# Side-chain edits in a minibinder against a P4Ha_N domain-containing protein

The target was a P4Ha_N domain-containing protein from Rhabditida, possibly a single domain of it: MIITVDKPLVQEDLTGAAIGLLRLQDTYRLDTKDLADGRIYNDQGNYTFTAGDCFEVGKAAYHDGDYYHTIMWMEEAKRRLEEEEVPTASISEILEYLSFSLYKQGNLKHALKFVEELYRIG

The starting design was a minibinder of 91 residues: DGEMDRLERDIRRLARARSGSAETLRELLKIGIRLEEIALDAYAQLQATPGESPRRRRLERRFYRAAELIKMLNPVLDAAFARMAAASARQ

The predicted pose of the binder on its target:
Amino acid sequence: MIITVDKPLVQEDLTGAAIGLLRLQDTYRLDTKDLADGRIYNDQGNYTFTAGDCFEVGKAAYHDGDYYHTIMWMEEAKRRLEEEEVPTASISEILEYLSFSLYKQGNLKHALKFVEELYRIG
Amino acid sequence: DGEMDRLERDIRRLARARSGSAETLRELLKIGIRLEEIALDAYAQLQATPGESPRRRRLERRFYRAAELIKMLNPVLDAAFARMAAASARQ
Repeated sequence: MIITVDKPLVQEDLTGAAIGLLRLQDTYRLDTKDLADGRIYNDQGNYTFTAGDCFEVGKAAYHDGDYYHTIMWMEEAKRRLEEEEVPTASISEILEYLSFSLYKQGNLKHALKFVEELYRIG
Repeated sequence: DGEMDRLERDIRRLARARSGSAETLRELLKIGIRLEEIALDAYAQLQATPGESPRRRRLERRFYRAAELIKMLNPVLDAAFARMAAASARQ
């Protein structure tokens, strides 16, 4: 659902939570999938990230210039989107962030893979 | 020689189109991948071809031509991605 489940999430709260999560992930070298599953240390939290939640974390990383974590979280968003009956994120937006971030890292072959997916969905 | 002339024409054509479409980005990325392959292959062969020879000069020309085309391609790719972002995002 949403990271903060008991009240409406305002954009500033979402951005701040995403930045804090990215800082925690970077400091402790946490796995993206584990974080998205609500798994910190050996504790299972009360939340599981949607594709939209992963997308927002990836977007926060992108605006911080962190293309590495942009790719990690956008790939997780893409994976979760495939399993959602009601989509919480846009596949074309995810693919755009992935292709550009990979291009900026110099990985043209991987960027091309996602641009080809964009081309196919037309 | 003919291949790099074709790749140059394609870069110029795609630059003039001023497009950020997935089709344009796909074509530009394929050109970049191919130019990098050409440059790396020429570089590897130069390291295996010491001394002065017509073959070494051809490899040098091939390497530098590919490098020049990569330099021409980079701003075209940057612009195409910027156009894609502008079309998708309103921010």

The site was a helical target surface on which F100, Y103, L108, L112, V115, L118 and Y119 lay among charged residues such as E96 and E116. Binder helix 2 covered the stretch from L108 to Y119, and helix 3 the stretch from E96 to Y103. All structures and binding outcomes here were predicted, and none was measured. Each trial edited the running best, initially the starting design.

## 1. I33M and E36P

Both edits fell in binder helix 2, where I33 had rested against target L108, K109 and L112, and E36 had grazed L108. The result was a large predicted loss. The variant could not be placed on the target with confidence. Proline lacks the backbone NH used in helical hydrogen bonding and may have distorted the helix, although the methionine could also have contributed.

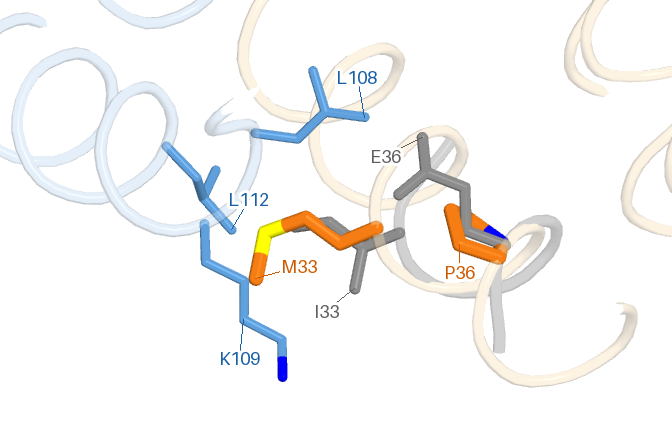
I33M and E36P superimposed on the earlier pose, with old side chains in gray, new ones in orange and target L108, K109 and L112 in blue. Dashes in these pictures mark polar contacts in a single prediction; the text counts only contacts that most of the models share.

## 2. L77I and F81Y

In binder helix 3, L77 had contacted target Y103, while F81 had lain against S99, F100 and Y103. The pair of edits ranked higher and was carried forward. I77 and Y81 kept those partners, and the tyrosine added a hydrogen bond to the backbone of target S99. Elsewhere, binder M84 reached target L118, while binder L29 lost target L108. Either the new bond or adjusted packing may have helped.

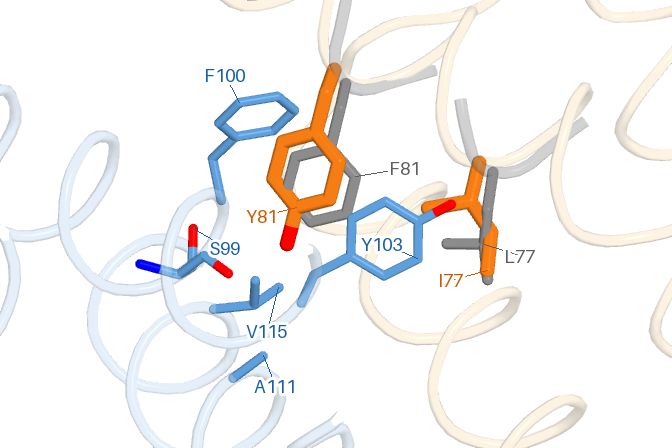
F81Y and L77I beside target S99, F100, Y103, A111 and V115.

## 3. I77K and M84Q

Polar side chains replaced binder I77, which had touched target Y103, and binder M84, which had bridged target E96 and L118. These edits were predicted to impair binding severely. No reliable arrangement of the complex emerged, perhaps because charged and amide groups are costly to remove from water where hydrophobic side chains had sat.

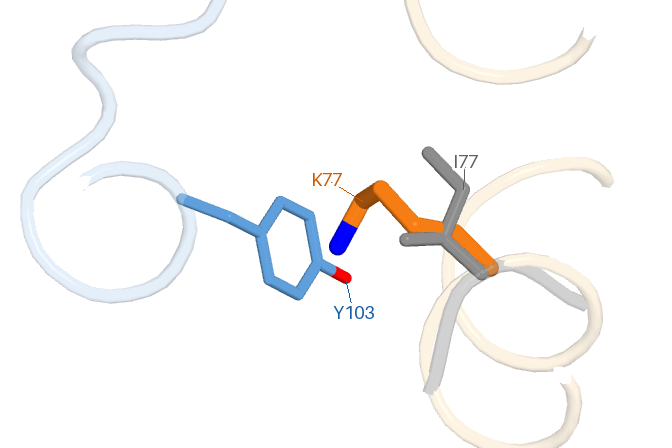
I77K overlaid on the earlier pose, next to target Y103.

## 4. R26H, L29K and M84L

Binder R26 had lain along target L112 and Y119 and formed a salt bridge with E116. Binder L29 had met target A111, L112 and V115, and binder M84 had met E96 and L118. The variant ranked far lower than the running best. It adopted a different pose, in which binder K29 contacted target Y28 and made a backbone hydrogen bond to it, while H26 and L84 had no stable partners. A charge facing the hydrophobic patch plausibly disfavored the original site.

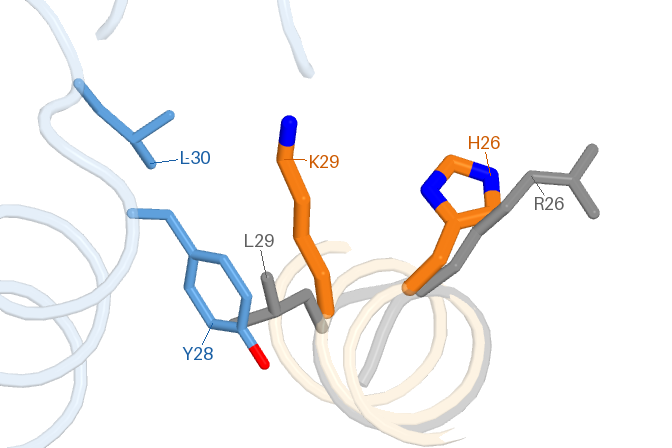
L29K and R26H with target Y28 and L30, the old binder being superimposed on the new pose.

## 5. E23F, E36R and D78Y

Three acidic binder residues were replaced: E23 had leaned on target Y119, E36 had brushed L108, and D78 had hydrogen-bonded to Y103. By the score, the variant was far inferior. Its placement was too uncertain to read contacts from. Loss of the D78 bond, added bulk and the shift in charge were all possible causes.

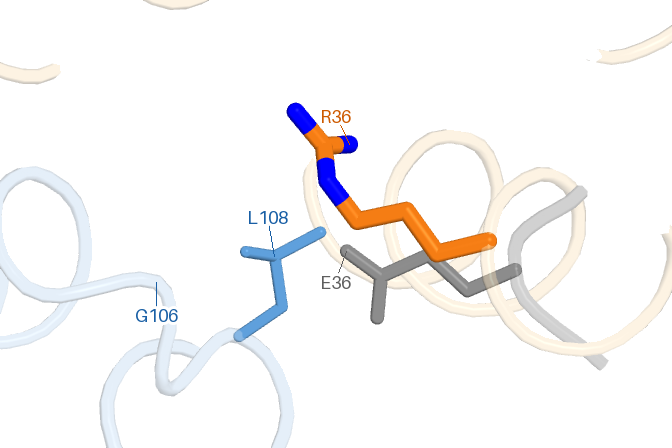
E36R laid onto the earlier pose, near target G106 and L108.

## 6. E36K and E37N

At the margin of the interface, binder E36 and E37 had made only glancing contact with target L108 and K109, respectively. The edits were expected to reduce affinity. K36 hydrogen-bonded to the backbone of target G106, and N37 had no persistent contact. Removing two acids near target K109 may have weakened an electrostatic attraction that the new bond did not replace.

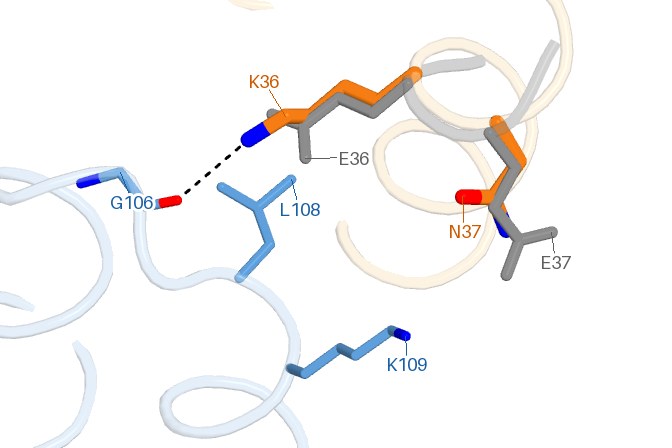
E36K and E37N with target G106, L108 and K109.

## 7. D10E, R26I and A85F

Neither binder D10, in helix 1, nor A85, in helix 3, had engaged the target steadily, whereas R26 had touched target L112 and Y119 and paired with E116. The combination brought a predicted gain and became the running best.

I26 gave up the salt bridge but fitted against target L112, V115, E116 and Y119, and F85 reached target E96, Y97 and F100. E10 still had no steady contact. Binder L25 and L29 lost target V115, and binder M84 lost L118. New hydrophobic packing at position 26, position 85 or both probably outweighed these losses.

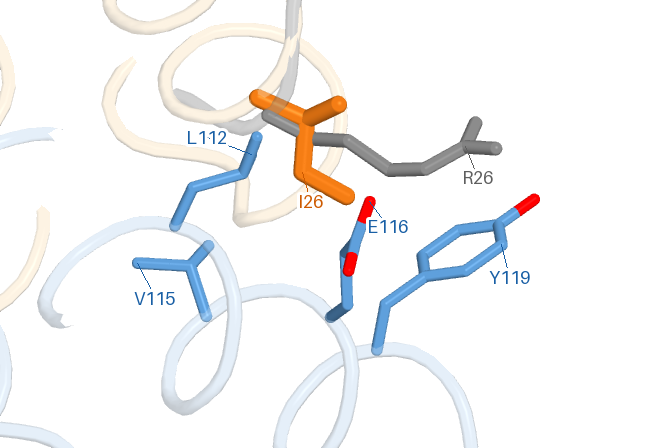
R26I among target L112, V115, E116 and Y119.

## 8. L29F, E36K and F85N

Binder L29 had contacted target A111 and L112, E36 had skimmed L108, and F85 had covered E96, Y97 and F100. A large predicted loss followed. F29 spread across target Y103, L108, A111, L112 and V115, but K36 only grazed G106 and N85 had no stable partner. Binder Y81 lost target Y103 and moved its backbone hydrogen bond from target S99 to F100. The larger residue 29 may have crowded Y81 while asparagine left the aromatic patch uncovered.

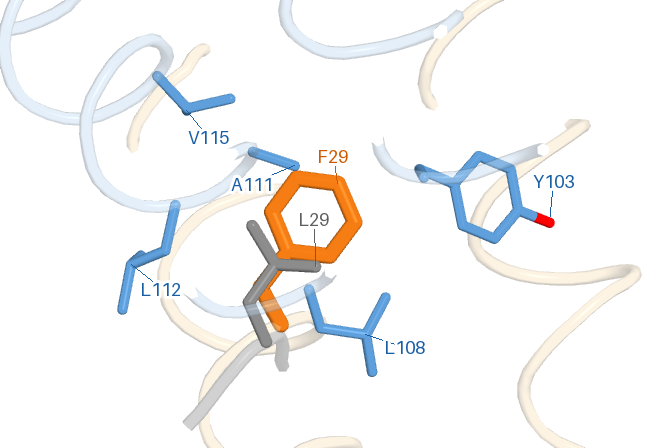
L29F with target Y103, L108, A111, L112 and V115.

## 9. L29V and D78Q

This trial shortened binder L29, a neighbor of target A111 and L112, and neutralized binder D78, the hydrogen-bond partner of target Y103. The variant ranked about level with the running best and was not adopted. V29 touched target L108 and L112, and Q78 rested on Y103. Binder N74 gained a hydrogen bond to target Y103 and binder E36 settled against L108, which may have compensated for the contacts given up.

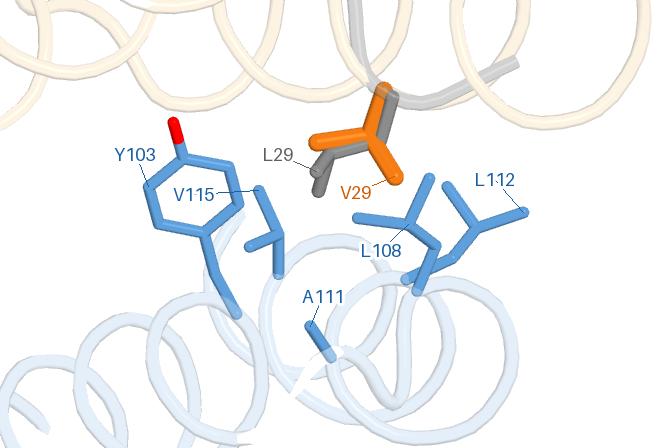
L29V with target Y103, L108, A111, L112 and V115.

## 10. I26H, L29F and M84H

Rings replaced three binder side chains: I26 had touched target L112, V115, E116 and Y119, L29 had touched A111 and L112, and M84 had touched E96. The edits were expected to reduce affinity sharply. The prediction settled on no dependable pose. Histidine may have been too polar for these positions, or phenylalanine too large for position 29.

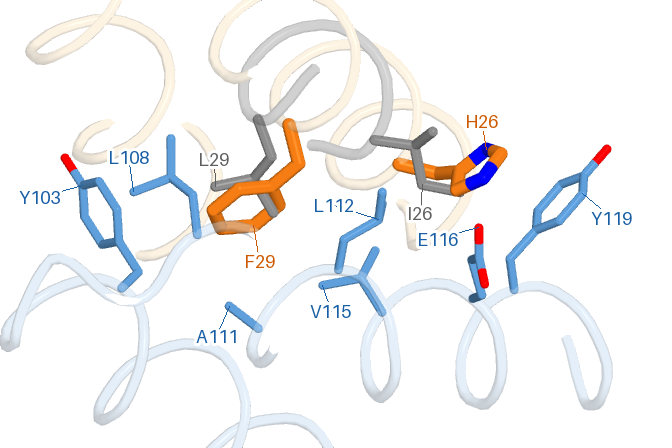
L29F and I26H overlaid on the earlier pose, with target residues including A111, L112, V115 and Y119.

## 11. A22I, M84E and F85L

Binder A22 had sat against target L118 and Y119, M84 against E96, and F85 against E96, Y97 and F100. This variant was inferior by the score. I22 kept the same partners and binder L29 regained target V115, but L85 no longer reached target F100, and E84 brought a negative charge close to target E96. Repulsion and reduced coverage of F100 were both plausible causes.

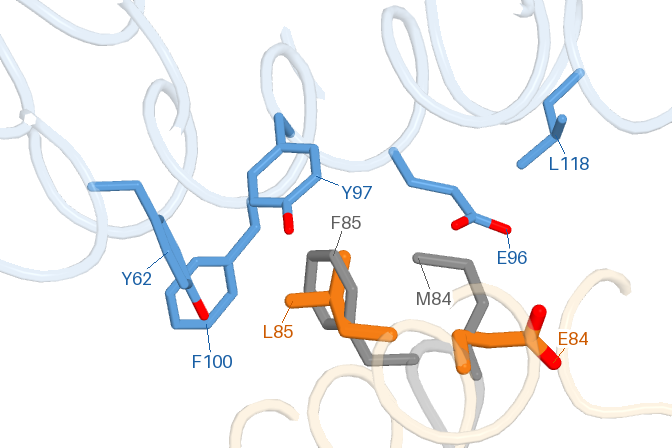
F85L and M84E beside target Y62, E96, Y97, F100 and L118.

## 12. I26M and K30M

Methionine replaced binder I26, which had contacted target L112, V115, E116 and Y119, and binder K30, which had lain on L112. Predicted binding was essentially unchanged, and the running best stood. Both methionines retained their predecessors' partners, while binder L25 and L29 recovered target V115. These positions apparently accepted more than one shape of nonpolar surface.

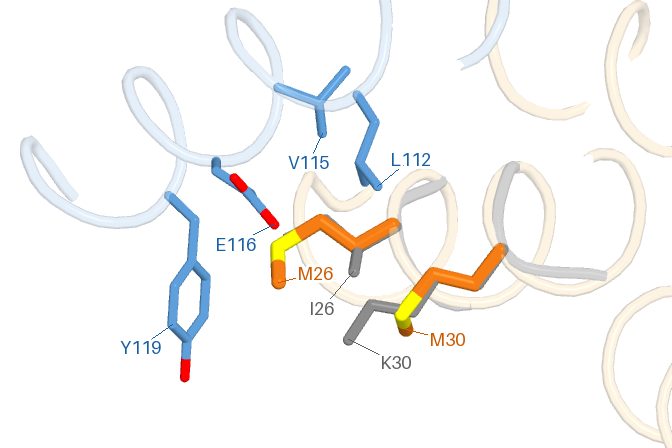
I26M and K30M against target L112, V115, E116 and Y119.

## 13. L73V, I77L and Y81F

Binder L73 had made no steady target contact, and I77 had touched target Y103. Binder Y81 had rested on target S99, F100 and Y103, hydrogen-bonding to both the backbone and side chain of S99. The edits yielded neither a clear predicted gain nor a loss and were not kept.

L77 and F81 preserved the packing without the hydrogen bonds, and V73 remained unengaged. Binder L25 gained target V115, and binder L29 gained L108 and V115. The tyrosine hydroxyl thus seemed dispensable in this background, possibly because closer packing by helix 2 offset its removal.

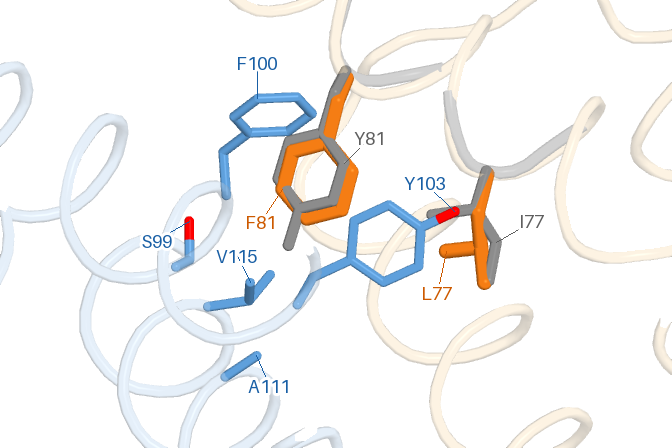
Y81F and I77L beside target S99, F100, Y103, A111 and V115.

## 14. Y81W and F85W

Two binder aromatics were enlarged: Y81, which had engaged target S99, F100 and Y103, and F85, which had engaged E96, Y97 and F100. The double tryptophan ranked far lower. W81 kept its packing partners and, like binder L29, gained target V115, but the hydrogen bonds to S99 disappeared. W85 lost target F100. Since phenylalanine had managed without those bonds, a poor fit of one or both larger rings seemed the likelier explanation.

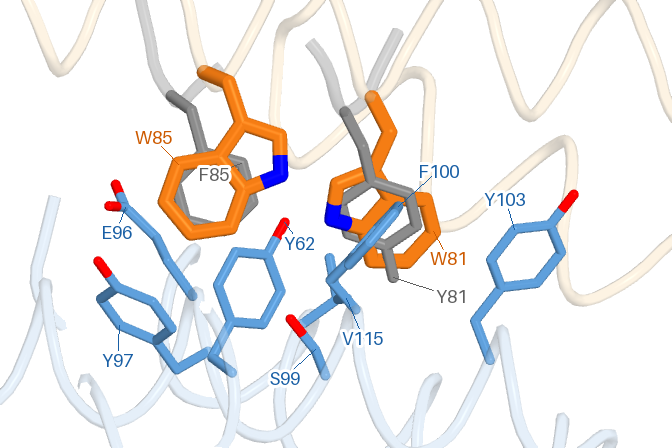
Y81W and F85W with target residues including E96, Y97, S99, F100 and Y103.

## 15. A22S and Y81K

Binder A22 had nestled against target L118 and Y119, and the ring of binder Y81 had spanned S99, F100 and Y103. Making both positions more polar was predicted to impair binding greatly. No trustworthy model of the complex resulted. Exchanging a ring for a charge beside the target's aromatics was a likely cause, though the serine was not tested separately.

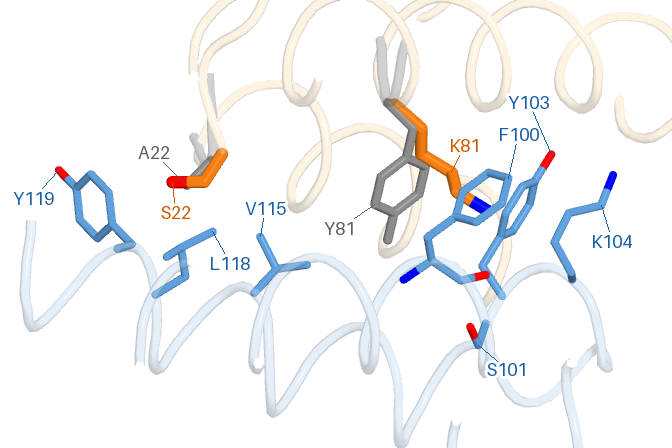
Y81K and A22S superimposed on the earlier pose, with target residues including F100, Y103, K104, L118 and Y119.

## 16. D78Y, Y81F and S88Y

Each of these binder residues had hydrogen-bonded to the target: D78 to Y103, Y81 to S99, and S88 to E96. The outcome was a predicted loss. Packing replaced the bonds, with Y78 on target F100, F81 on S99, F100, Y103 and V115, and Y88 on target S92 and E96. Binder N74 gained a hydrogen bond to target Y103, and binder L29 reached V115. Giving up several polar contacts together may have cost more than these additions returned.

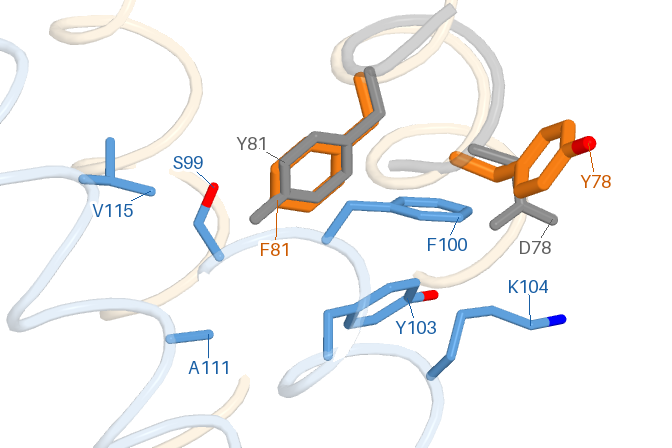
Y81F and D78Y near target residues including S99, F100, Y103 and V115.

## 17. G32A, Y64R and F85M

Binder G32 had scarcely reached target L108, binder Y64 had no stable contact, and F85 had covered target E96, Y97 and F100. The variant was comparable by the score, so the running best was retained. A32 and R64 stayed peripheral, while M85 met the same partners as phenylalanine. Binder E36 gained target L108, and binder M84 gained L118. A long, flexible hydrophobic side chain apparently could stand in for the ring.

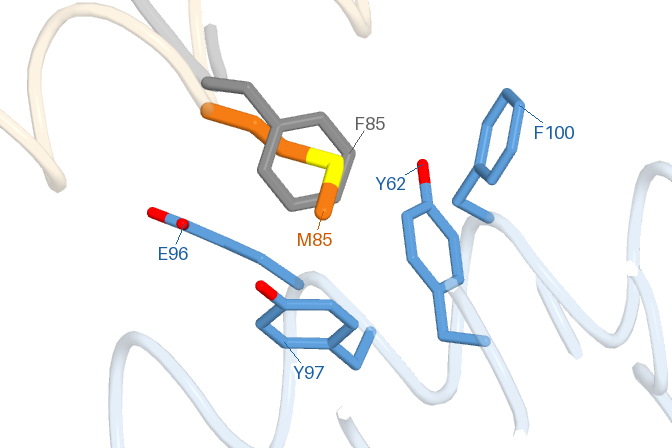
F85M beside target Y62, E96, Y97 and F100.

## The final design and what the predictions favored

The overall best came from trial 7 and carried D10E, R26I, L77I, F81Y and A85F. It ranked far higher than the starting design, and its interface was predicted with confidence.

Final sequence: DGEMDRLEREIRRLARARSGSAETLIELLKIGIRLEEIALDAYAQLQATPGESPRRRRLERRFYRAAELIKMLNPVIDAAYARMFAASARQ

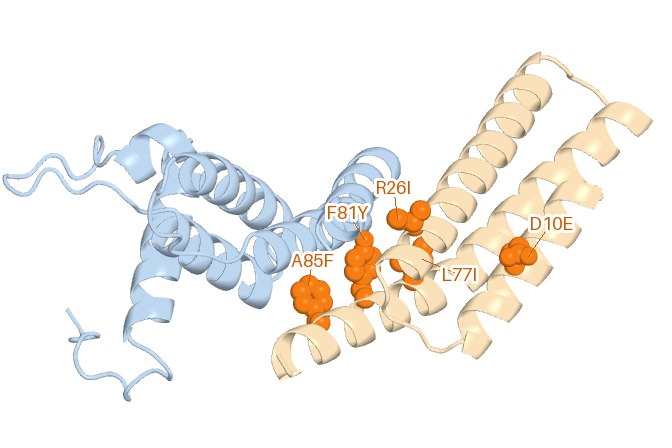
The whole final complex, with the target in pale blue, the binder in pale orange and side chains that differ from the start as orange spheres.

Because edits always came in groups, preferences at single positions remained inferences. On binder helix 2, the predictions favored a hydrophobic ridge of A22, I26, L29 and I33 along target L108 to Y119, flanked by binder E23 and K30. Aliphatic side chains suited this ridge, with methionine tolerated at 26 and 30 and valine at 29.

On binder helix 3, they favored isoleucine or leucine at 77, tyrosine or phenylalanine at 81, methionine at 84, and phenylalanine or methionine at 85, together covering target E96, Y97, F100 and Y103. Hydrogen bonds framed this packing, from binder N74 and D78 to target Y103 and from binder S88 to target E96, although glutamine was tolerated at 78.

The features to avoid were those seen in lower-ranked variants: polar or charged residues on the binder's hydrophobic face, an acid at 84, phenylalanine at 29, paired tryptophans at 81 and 85, tyrosine at 78, and proline or a positive charge at 36. Several such variants gained new contacts, so the predictions appeared to favor side chains matched to the site in size and polarity over those that simply reached more of it.